# Fitting a helical minibinder to a ubiquitin-related modifier

How can a small protein cover a patch of greasy side chains and also satisfy the acids beside it? Nonpolar groups gain from burial, while carboxylates give up their water at a cost unless they find a partner. The ubiquitin-related modifier 1 homolog of Haematococcus lacustris presents both, on a surface made mostly of strands and loops.

Target sequence: MVGMGRTTGTSGSAMRLKLELSGGLELLFGNKKVHELELGQRTSDAASGSGGEWTLGDLIPWVRDNLLTERPELFTKGNTVRPGILVLLNDCDWELSGMLDSVLHDGDVVTFISTLHGG

Starting binder, 79 residues: LSADAIGQANYLRNLVKEYVEKKRNGNDDERLKRITRTVFNKILRVYPEVDLRRLYREIYEEVGDQGVLDLYEEFAAEQ

This is the structural model for those sequences.
Amino acid sequence: MVGMGRTTGTSGSAMRLKLELSGGLELLFGNKKVHELELGQRTSDAASGSGGEWTLGDLIPWVRDNLLTERPELFTKGNTVRPGILVLLNDCDWELSGMLDSVLHDGDVVTFISTLHGG
Amino acid sequence: LSADAIGQANYLRNLVKEYVEKKRNGNDDERLKRITRTVFNKILRVYPEVDLRRLYREIYEEVGDQGVLDLYEEFAAEQ
Repeated sequence: MVGMGRTTGTSGSAMRLKLELSGGLELLFGNKKVHELELGQRTSDAASGSGGEWTLGDLIPWVRDNLLTERPELFTKGNTVRPGILVLLNDCDWELSGMLDSVLHDGDVVTFISTLHGG
Repeated sequence: LSADAIGQANYLRNLVKEYVEKKRNGNDDERLKRITRTVFNKILRVYPEVDLRRLYREIYEEVGDQGVLDLYEEFAAEQ
């Protein structure tokens, strides 16, 4: 029980995601291309009935606020990614799964790719 | 002409070159092919001003591998 908080081992109900970054976007994340995330149930100030699941619309601001090391304006615009960033969910264009409304599940792979990087 | 369209086309160019190189070396990387297809289809849908046939011809002229043209025909036929 002690030491088993959100740091190791006890997160059987937590959602595990693989976040992949490329196209130069990894530079905003300390040159780390792959982040293996363990996310608790999404909490909102609203009742648990509406706030229990993660969507890409929840993930993007969380990534901005928790993983970026600099220059958030190069990753987000408002509550979504900046234009020119491709978003893939399990290698499929997020447009096919609902963009910001795409629901995330344990084991999903989310990929952000900057295509505004020349050449 | 837009920066977004150019960026997507350039990214697709890099994916095609990487995939065809791997396949020539005996590695038919299914994930890379799937991602390449995803970007191809997005360009068709969102950036119709990008001339994909011309893009693949340019890649073929640079790389000299028939696999580039074969990939184009496969993806174009799937629409």

The binder's first helix lays Gln8 and Tyr11 on the nonpolar patch around the target's Leu86 and Ile113. Its second helix faces the target's Glu20, Asp91, Asp93 and Glu95. All structures here are predictions, and every outcome is computed from them rather than measured.

Each round edits the template, the best design so far. Edited residues are always the binder's, and the residues they contact are the target's.

## The first helix and the acids near the second

Round 1. Asp4, on the first helix, only grazes the target's Pro83, Gly84 and Leu116. What does Asp4 to Tyr do?

Result: The edit is predicted to strengthen binding, and Tyr4 enters the template. It packs against all three loop residues, probably because a broad ring covers their nonpolar surface better than a short carboxylate.

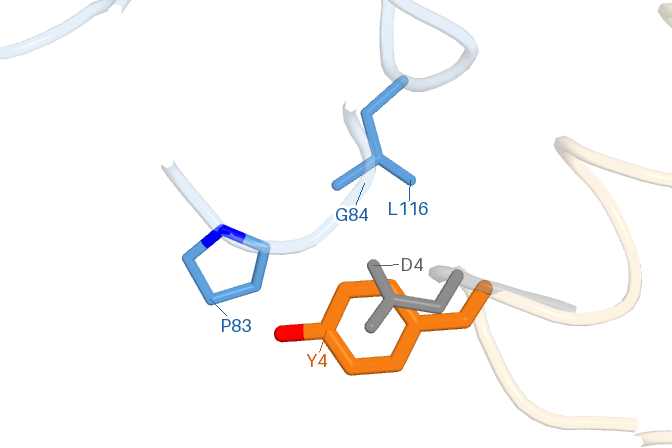
Asp4 to Tyr beside the target's Pro83, Gly84 and Leu116, with the old side chain gray, the new one orange and target residues blue. These views use one predicted model apiece and draw its polar contacts as dashes; only those that persist from model to model count as bonds in the text.

Round 2. On the second helix, Val39 brushes Leu86, and Arg45 forms salt bridges with Asp93 and Glu95. How do Val39 to Pro and Arg45 to Ser fare together?

Result: The pair is strongly disfavored by the calculation and is dropped. No reliable binding arrangement emerges. Proline may distort the helix and serine cannot replace the salt bridges, so either could be responsible.

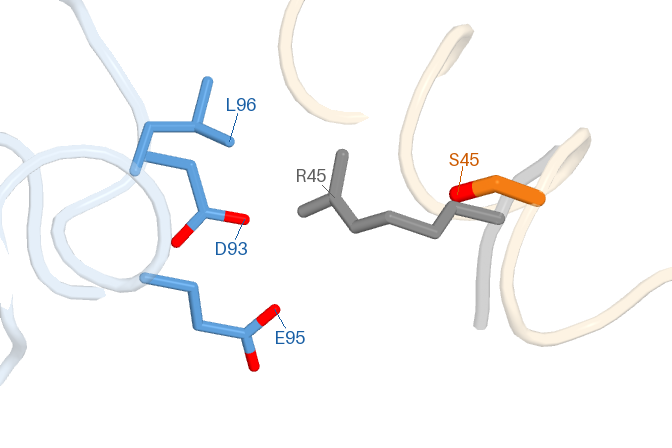
Arg45 to Ser, overlaid on the template's pose, with the target's Asp93, Glu95 and Leu96.

Round 3. Tyr4 rests on Pro83, Gly84 and Leu116. What follows from Tyr4 to Lys?

Result: The variant is expected to be a much weaker binder, so Tyr4 stays. Lysine only skims Pro83 and Leu116, suggesting that a thin, flexible chain cannot supply the ring's surface.

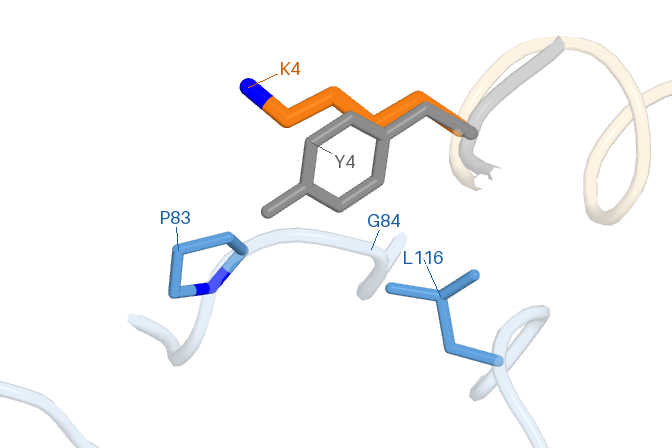
Tyr4 to Lys beside the target's Pro83, Gly84 and Leu116.

Round 4. Gln8 packs against Leu86, while Val46, on the second helix, hardly reaches Glu95. What is the effect of Gln8 to Leu with Val46 to His?

Result: The predicted effect is positive, and both edits join the template. Leu8 lightly touches Leu86 and Thr115, while His46 lies against Glu95 and hydrogen-bonds to it. That bond is a plausible source of the gain, though the two contributions cannot be separated.

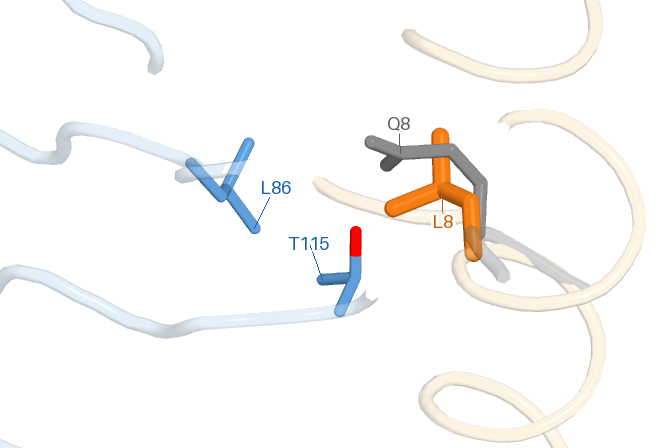
Gln8 to Leu with the target's Leu86 and Thr115.

Round 5. Arg45 pairs with Asp93 and Glu95. How does the complex respond to Arg45 to Glu?

Result: The edit is predicted to destabilize it greatly and is discarded. Glu45 makes no lasting contact, and the binder's Tyr11 loses Thr115. Replacing salt bridges with repulsion between like charges is the likely cause.

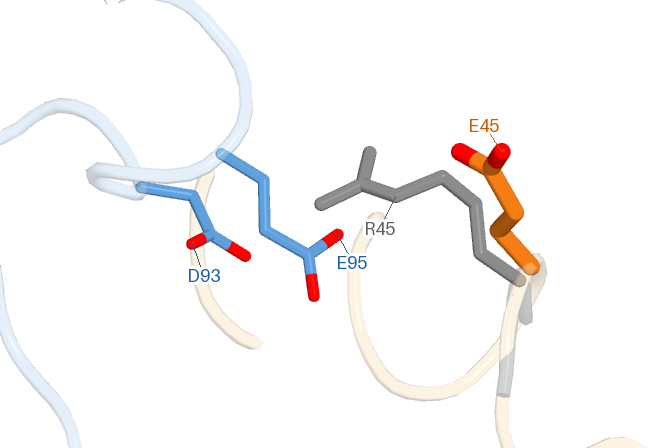
Arg45 to Glu near the target's Asp93 and Glu95.

Round 6. Arg34, also on the second helix, packs and pairs with Asp91, while Arg45 bridges to Asp93 and Glu95. What about Arg34 to Asn with Arg45 to Lys?

Result: Binding is predicted to weaken sharply, and both arginines stay. Asn34 just brushes Asp91, and Lys45 just brushes Glu95. Neither forms a salt bridge, so positive charge at 45 may need arginine's reach, although the loss at 34 could also explain the outcome.

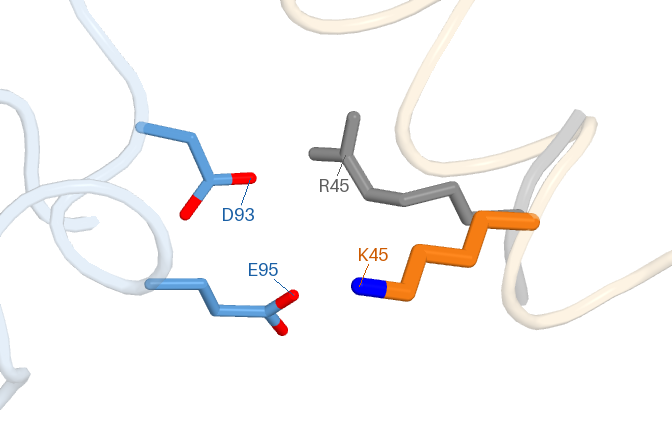
Arg45 to Lys near the target's Asp93 and Glu95.

## The first helix and the target's loops

Round 7. Tyr4 covers Pro83, Gly84 and Leu116, and nearby Gly7 scarcely meets Thr115. What comes of Tyr4 to Gln with Gly7 to Arg?

Result: The predicted effect is strongly negative, and the template stands. Arg7 packs against Thr115 and Leu116, but Gln4 has no persistent contact. As in round 3, losing the ring probably matters.

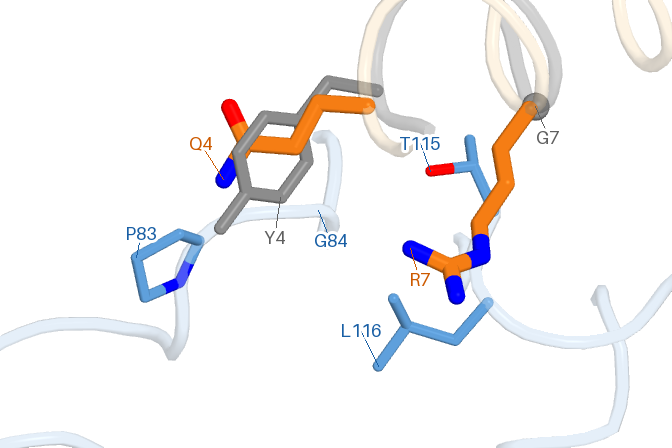
Tyr4 to Gln and Gly7 to Arg with the target's Pro83, Gly84, Thr115 and Leu116.

Round 8. Tyr4 has the same loop contacts, and Leu8 lightly touches Leu86 and Thr115. How do Tyr4 to Arg and Leu8 to Phe perform?

Result: This design is expected to bind far more weakly and is set aside. Phe8 packs against Leu86 and Thr115, while Arg4 keeps only Gly84. A ring at 8 apparently cannot stand in for one at 4, and may carry its own cost.

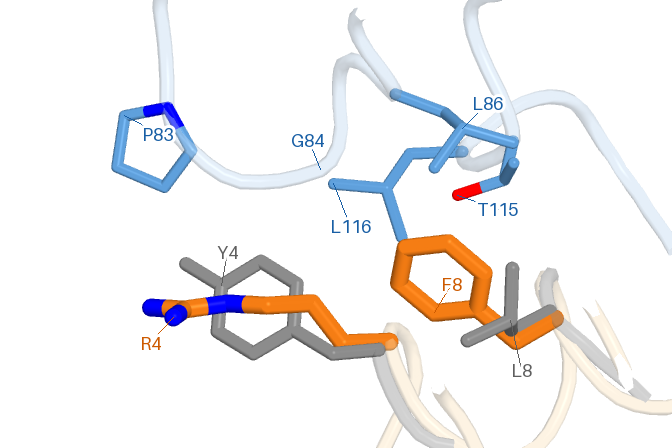
Tyr4 to Arg and Leu8 to Phe with the target's Pro83, Gly84, Leu86, Thr115 and Leu116.

Round 9. Ile6, on the first helix, has no regular partner on the target. What does Ile6 to Glu do?

Result: Predicted binding is essentially unchanged, and Ile6 stays. Glutamate finds no partner either, which likely explains why such different chemistry is tolerated.

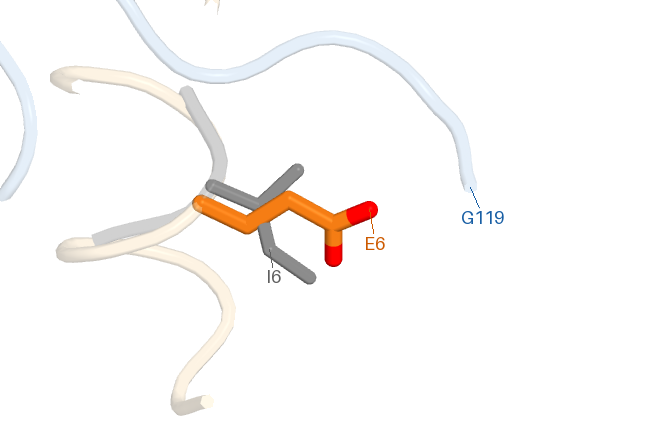
Ile6 to Glu, shown with the target's Gly119.

## Nonpolar and charged contacts across both helices

Round 10. Ala3, on the first helix, grazes Leu116, and Val39 grazes Leu86. What happens with Ala3 to Val and Val39 to Leu?

Result: The predicted effect is about neutral, so neither is kept. Both larger side chains pack against those leucines, while the binder's Tyr11 trades Leu86 for a hydrogen bond to the target's Ser22. Gains and losses may cancel.

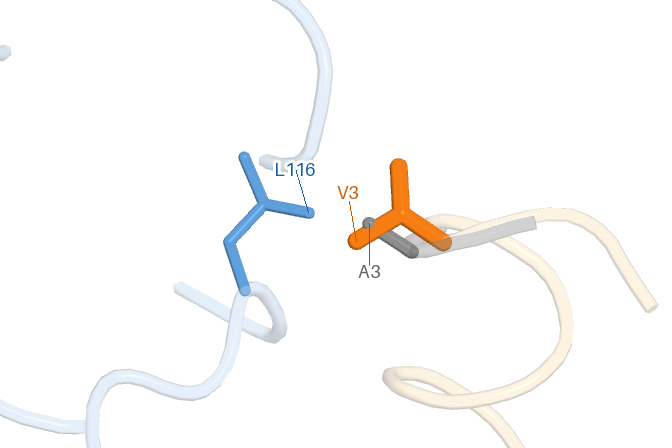
Ala3 to Val beside the target's Leu116.

Round 11. Ala3 makes slight contact with Leu116. Arg31, on the second helix, forms salt bridges with Glu20 and Asp91 and packs against the latter. How do Ala3 to Gly and Arg31 to Ile fare?

Result: The calculation heavily disfavors them, yielding no dependable placement, and both are dropped. Isoleucine cannot pair with the acids, which seems the larger loss, though glycine may also loosen the first helix.

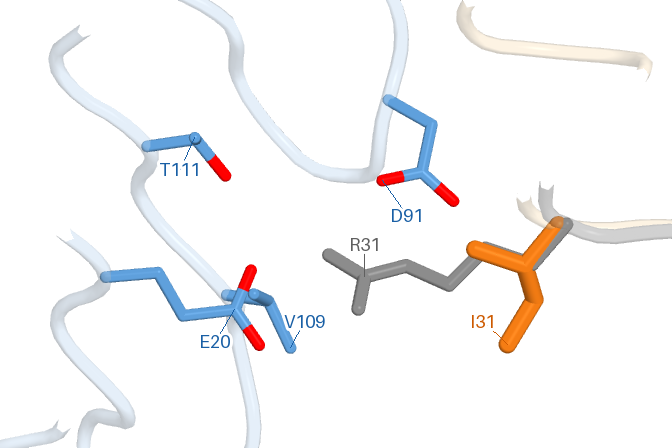
Arg31 to Ile, overlaid on the template's pose, with the target's Glu20, Asp91, Val109 and Thr111.

Round 12. Lys42, on the second helix, packs against Leu86 and Asp93 and pairs with Asp93 and Glu95. What is the effect of Lys42 to Met?

Result: A large destabilization is predicted, and Lys42 remains. Methionine keeps the packing without the salt bridges. Elsewhere, the binder's Arg45 loses Glu95, Ile35 loses Leu88, and Tyr11 shifts from Leu86 to Ser22. The inference is that Asp93 needs a polar partner at 42.

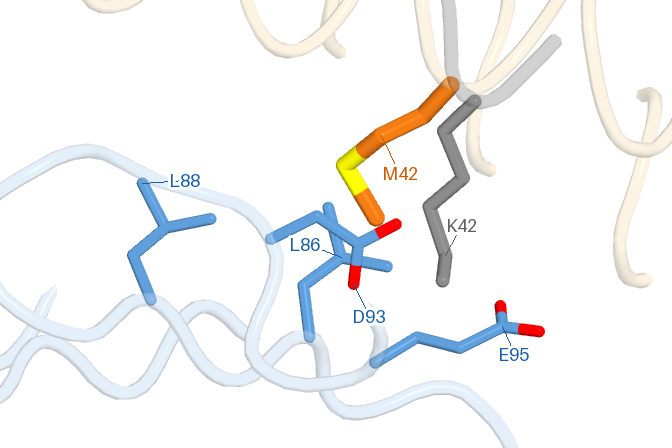
Lys42 to Met with the target's Leu86, Leu88, Asp93 and Glu95.

Round 13. Leu8 brushes Leu86 and Thr115, and His46 packs and hydrogen-bonds with Glu95. What follows from Leu8 to Phe with His46 to Lys?

Result: The pair is predicted to weaken binding and is not adopted. Phe8 packs against Gly84, Leu86 and Thr115, and Lys46 forms a salt bridge with Glu95. These reasonable-looking contacts do not explain the decline.

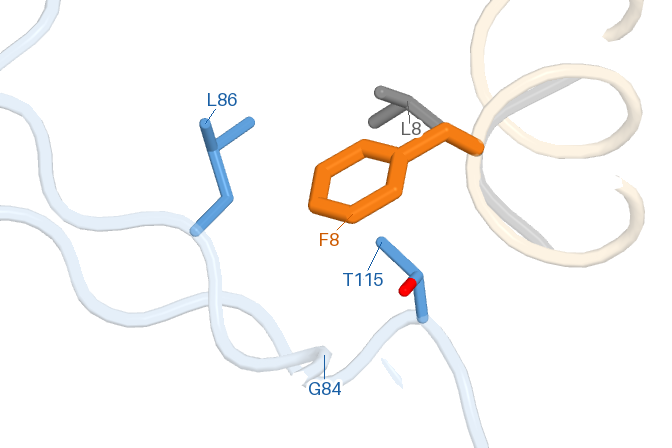
Leu8 to Phe with the target's Gly84, Leu86 and Thr115.

## The second helix along the strands and acidic loop

Round 14. Arg31 bridges Glu20 and Asp91, and Ile35, a turn away, rests on Leu88 and Asp91. What do Arg31 to Lys and Ile35 to Leu do together?

Result: A much weaker binder is expected, and the template holds. Lys31 pairs only with Glu20, Leu35 contacts Ile113 instead, and the binder's Thr38 loses Cys92. The fit around Asp91 seems disturbed, but this round cannot say by which edit.

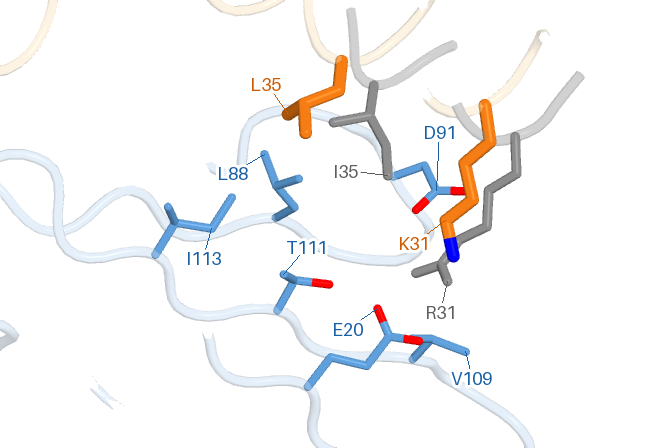
Arg31 to Lys and Ile35 to Leu with the target's Glu20, Leu88, Asp91, Val109, Thr111 and Ile113.

Round 15. Arg31 pairs with Glu20 and Asp91, and Arg45 with Asp93 and Glu95. How does Arg31 to Met with Arg45 to Phe turn out?

Result: The predicted effect is severely negative, with no well-defined complex, and neither is retained. Nonpolar replacements presumably leave both groups of acids short of partners.

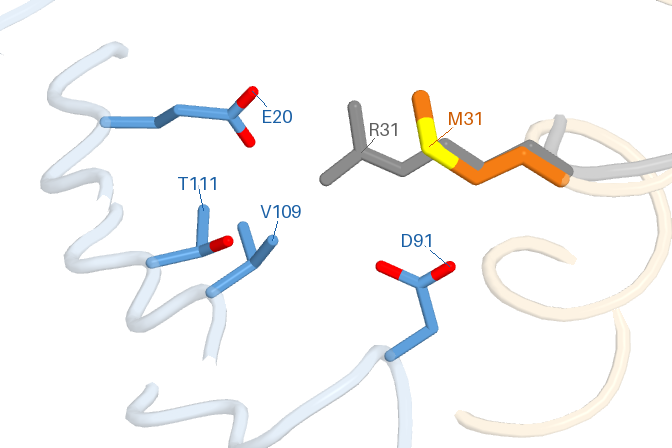
Arg31 to Met, overlaid on the template's pose, with the target's Glu20, Asp91, Val109 and Thr111.

Round 16. Val39 skims Leu86, while Lys42 packs against Leu86 and Asp93 and bridges to Asp93 and Glu95. What comes of Val39 to Ile with Lys42 to His?

Result: The edits are predicted to stabilize the complex, and both enter the template. Ile39 lightly touches Leu86 and Ile113. His42 packs against Leu86 and hydrogen-bonds to Asp93, which methionine cannot do, so a polar partner may suffice without a salt bridge. The binder's Tyr11 leaves Leu86 and Thr115 for Ser22 and Gly23, and its Ile35 loses Leu88. Neither edit can take the credit alone.

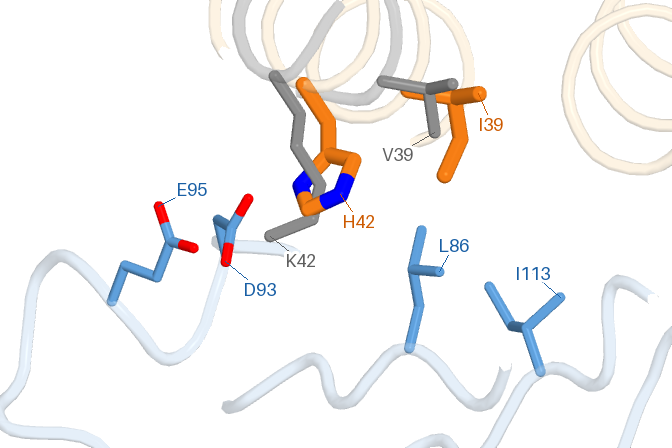
Lys42 to His and Val39 to Ile with the target's Leu86, Asp93, Glu95 and Ile113.

Round 17. Arg31 still spans Glu20 and Asp91. What does Arg31 to Asn do?

Result: It is strongly disfavored by the calculation, which finds no trustworthy arrangement, so Arg31 stays. Asparagine is polar but short and uncharged, and probably cannot hold the acids.

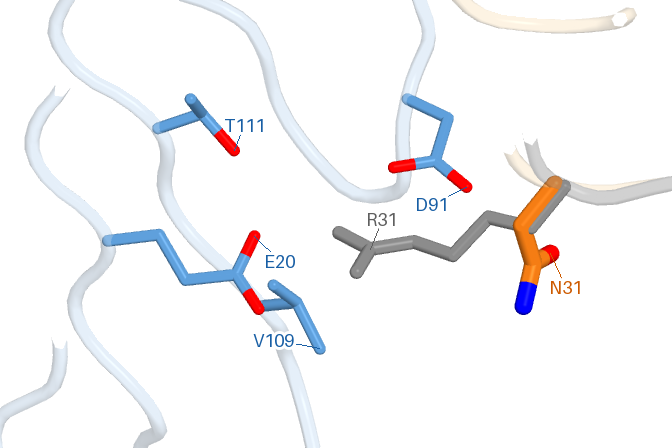
Arg31 to Asn, overlaid on the template's pose, with the target's Glu20, Asp91, Val109 and Thr111.

Round 18. With Arg31 making those same salt bridges, what is the effect of Arg31 to Lys alone?

Result: Predicted binding hardly changes, and the template keeps arginine. Lysine preserves both salt bridges and the packing against Asp91, so a long cation appears sufficient. The binder's Ile35 regains Leu88, while Arg34 loses its packing against Asp91. This points to Leu35 as the trouble in round 14, although the template has changed since.

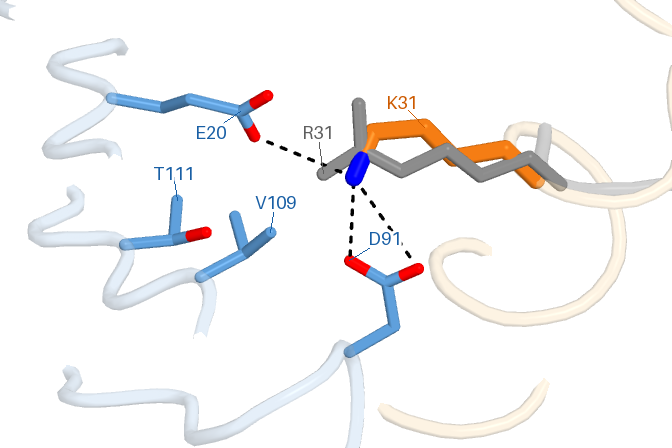
Arg31 to Lys with the target's Glu20, Asp91, Val109 and Thr111.

## The whole interface

The best design comes from round 16 and carries Tyr4, Leu8, Ile39, His42 and His46. Its interface is confidently modelled, and it is expected to be a far stronger binder than the starting design.

Final sequence: LSAYAIGLANYLRNLVKEYVEKKRNGNDDERLKRITRTIFNHILRHYPEVDLRRLYREIYEEVGDQGVLDLYEEFAAEQ

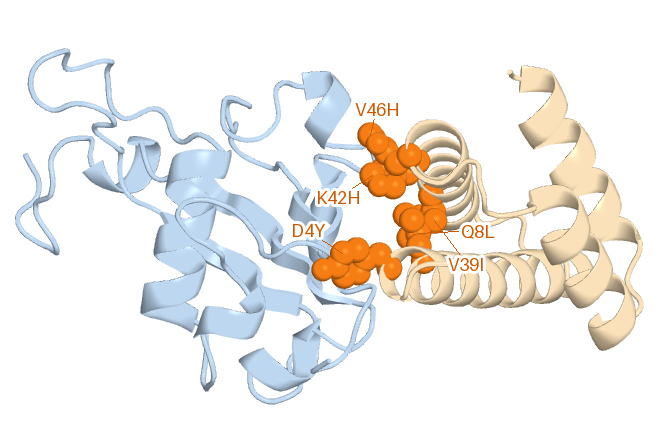
The final complex, with the target pale blue, the binder pale orange and side chains that differ from the start as orange spheres.

On the binder's first helix, the predictions favor a broad ring at 4, where tyrosine covers the target's Pro83, Gly84 and Leu116. Leu8 lies on Leu86 and Thr115, and Tyr11 packs against Ser22, Gly23 and Ile113 while hydrogen-bonding to Ser22. Position 6 tolerates a change of chemistry, and extra bulk at 3 and 39 together brings no predicted gain.

On the second helix, they favor partners for the target's acids: arginine or lysine at 31 for Glu20 and Asp91, arginine at 45 for Glu95, and hydrogen-bonding histidines at 42 and 46 for Asp93 and Glu95, though each histidine arrives with another edit. Arg34, Ile35 and Thr38 complete the fit around Asp91, with Thr38 bonding to its backbone.

The predictions argue against flexible polar chains at 4, uncharged residues at 31, methionine at 42 and an acid at 45. Less certainly, since they appear only in pairs, they also discourage phenylalanine at 8, leucine at 35, proline at 39 and other replacements for Arg45.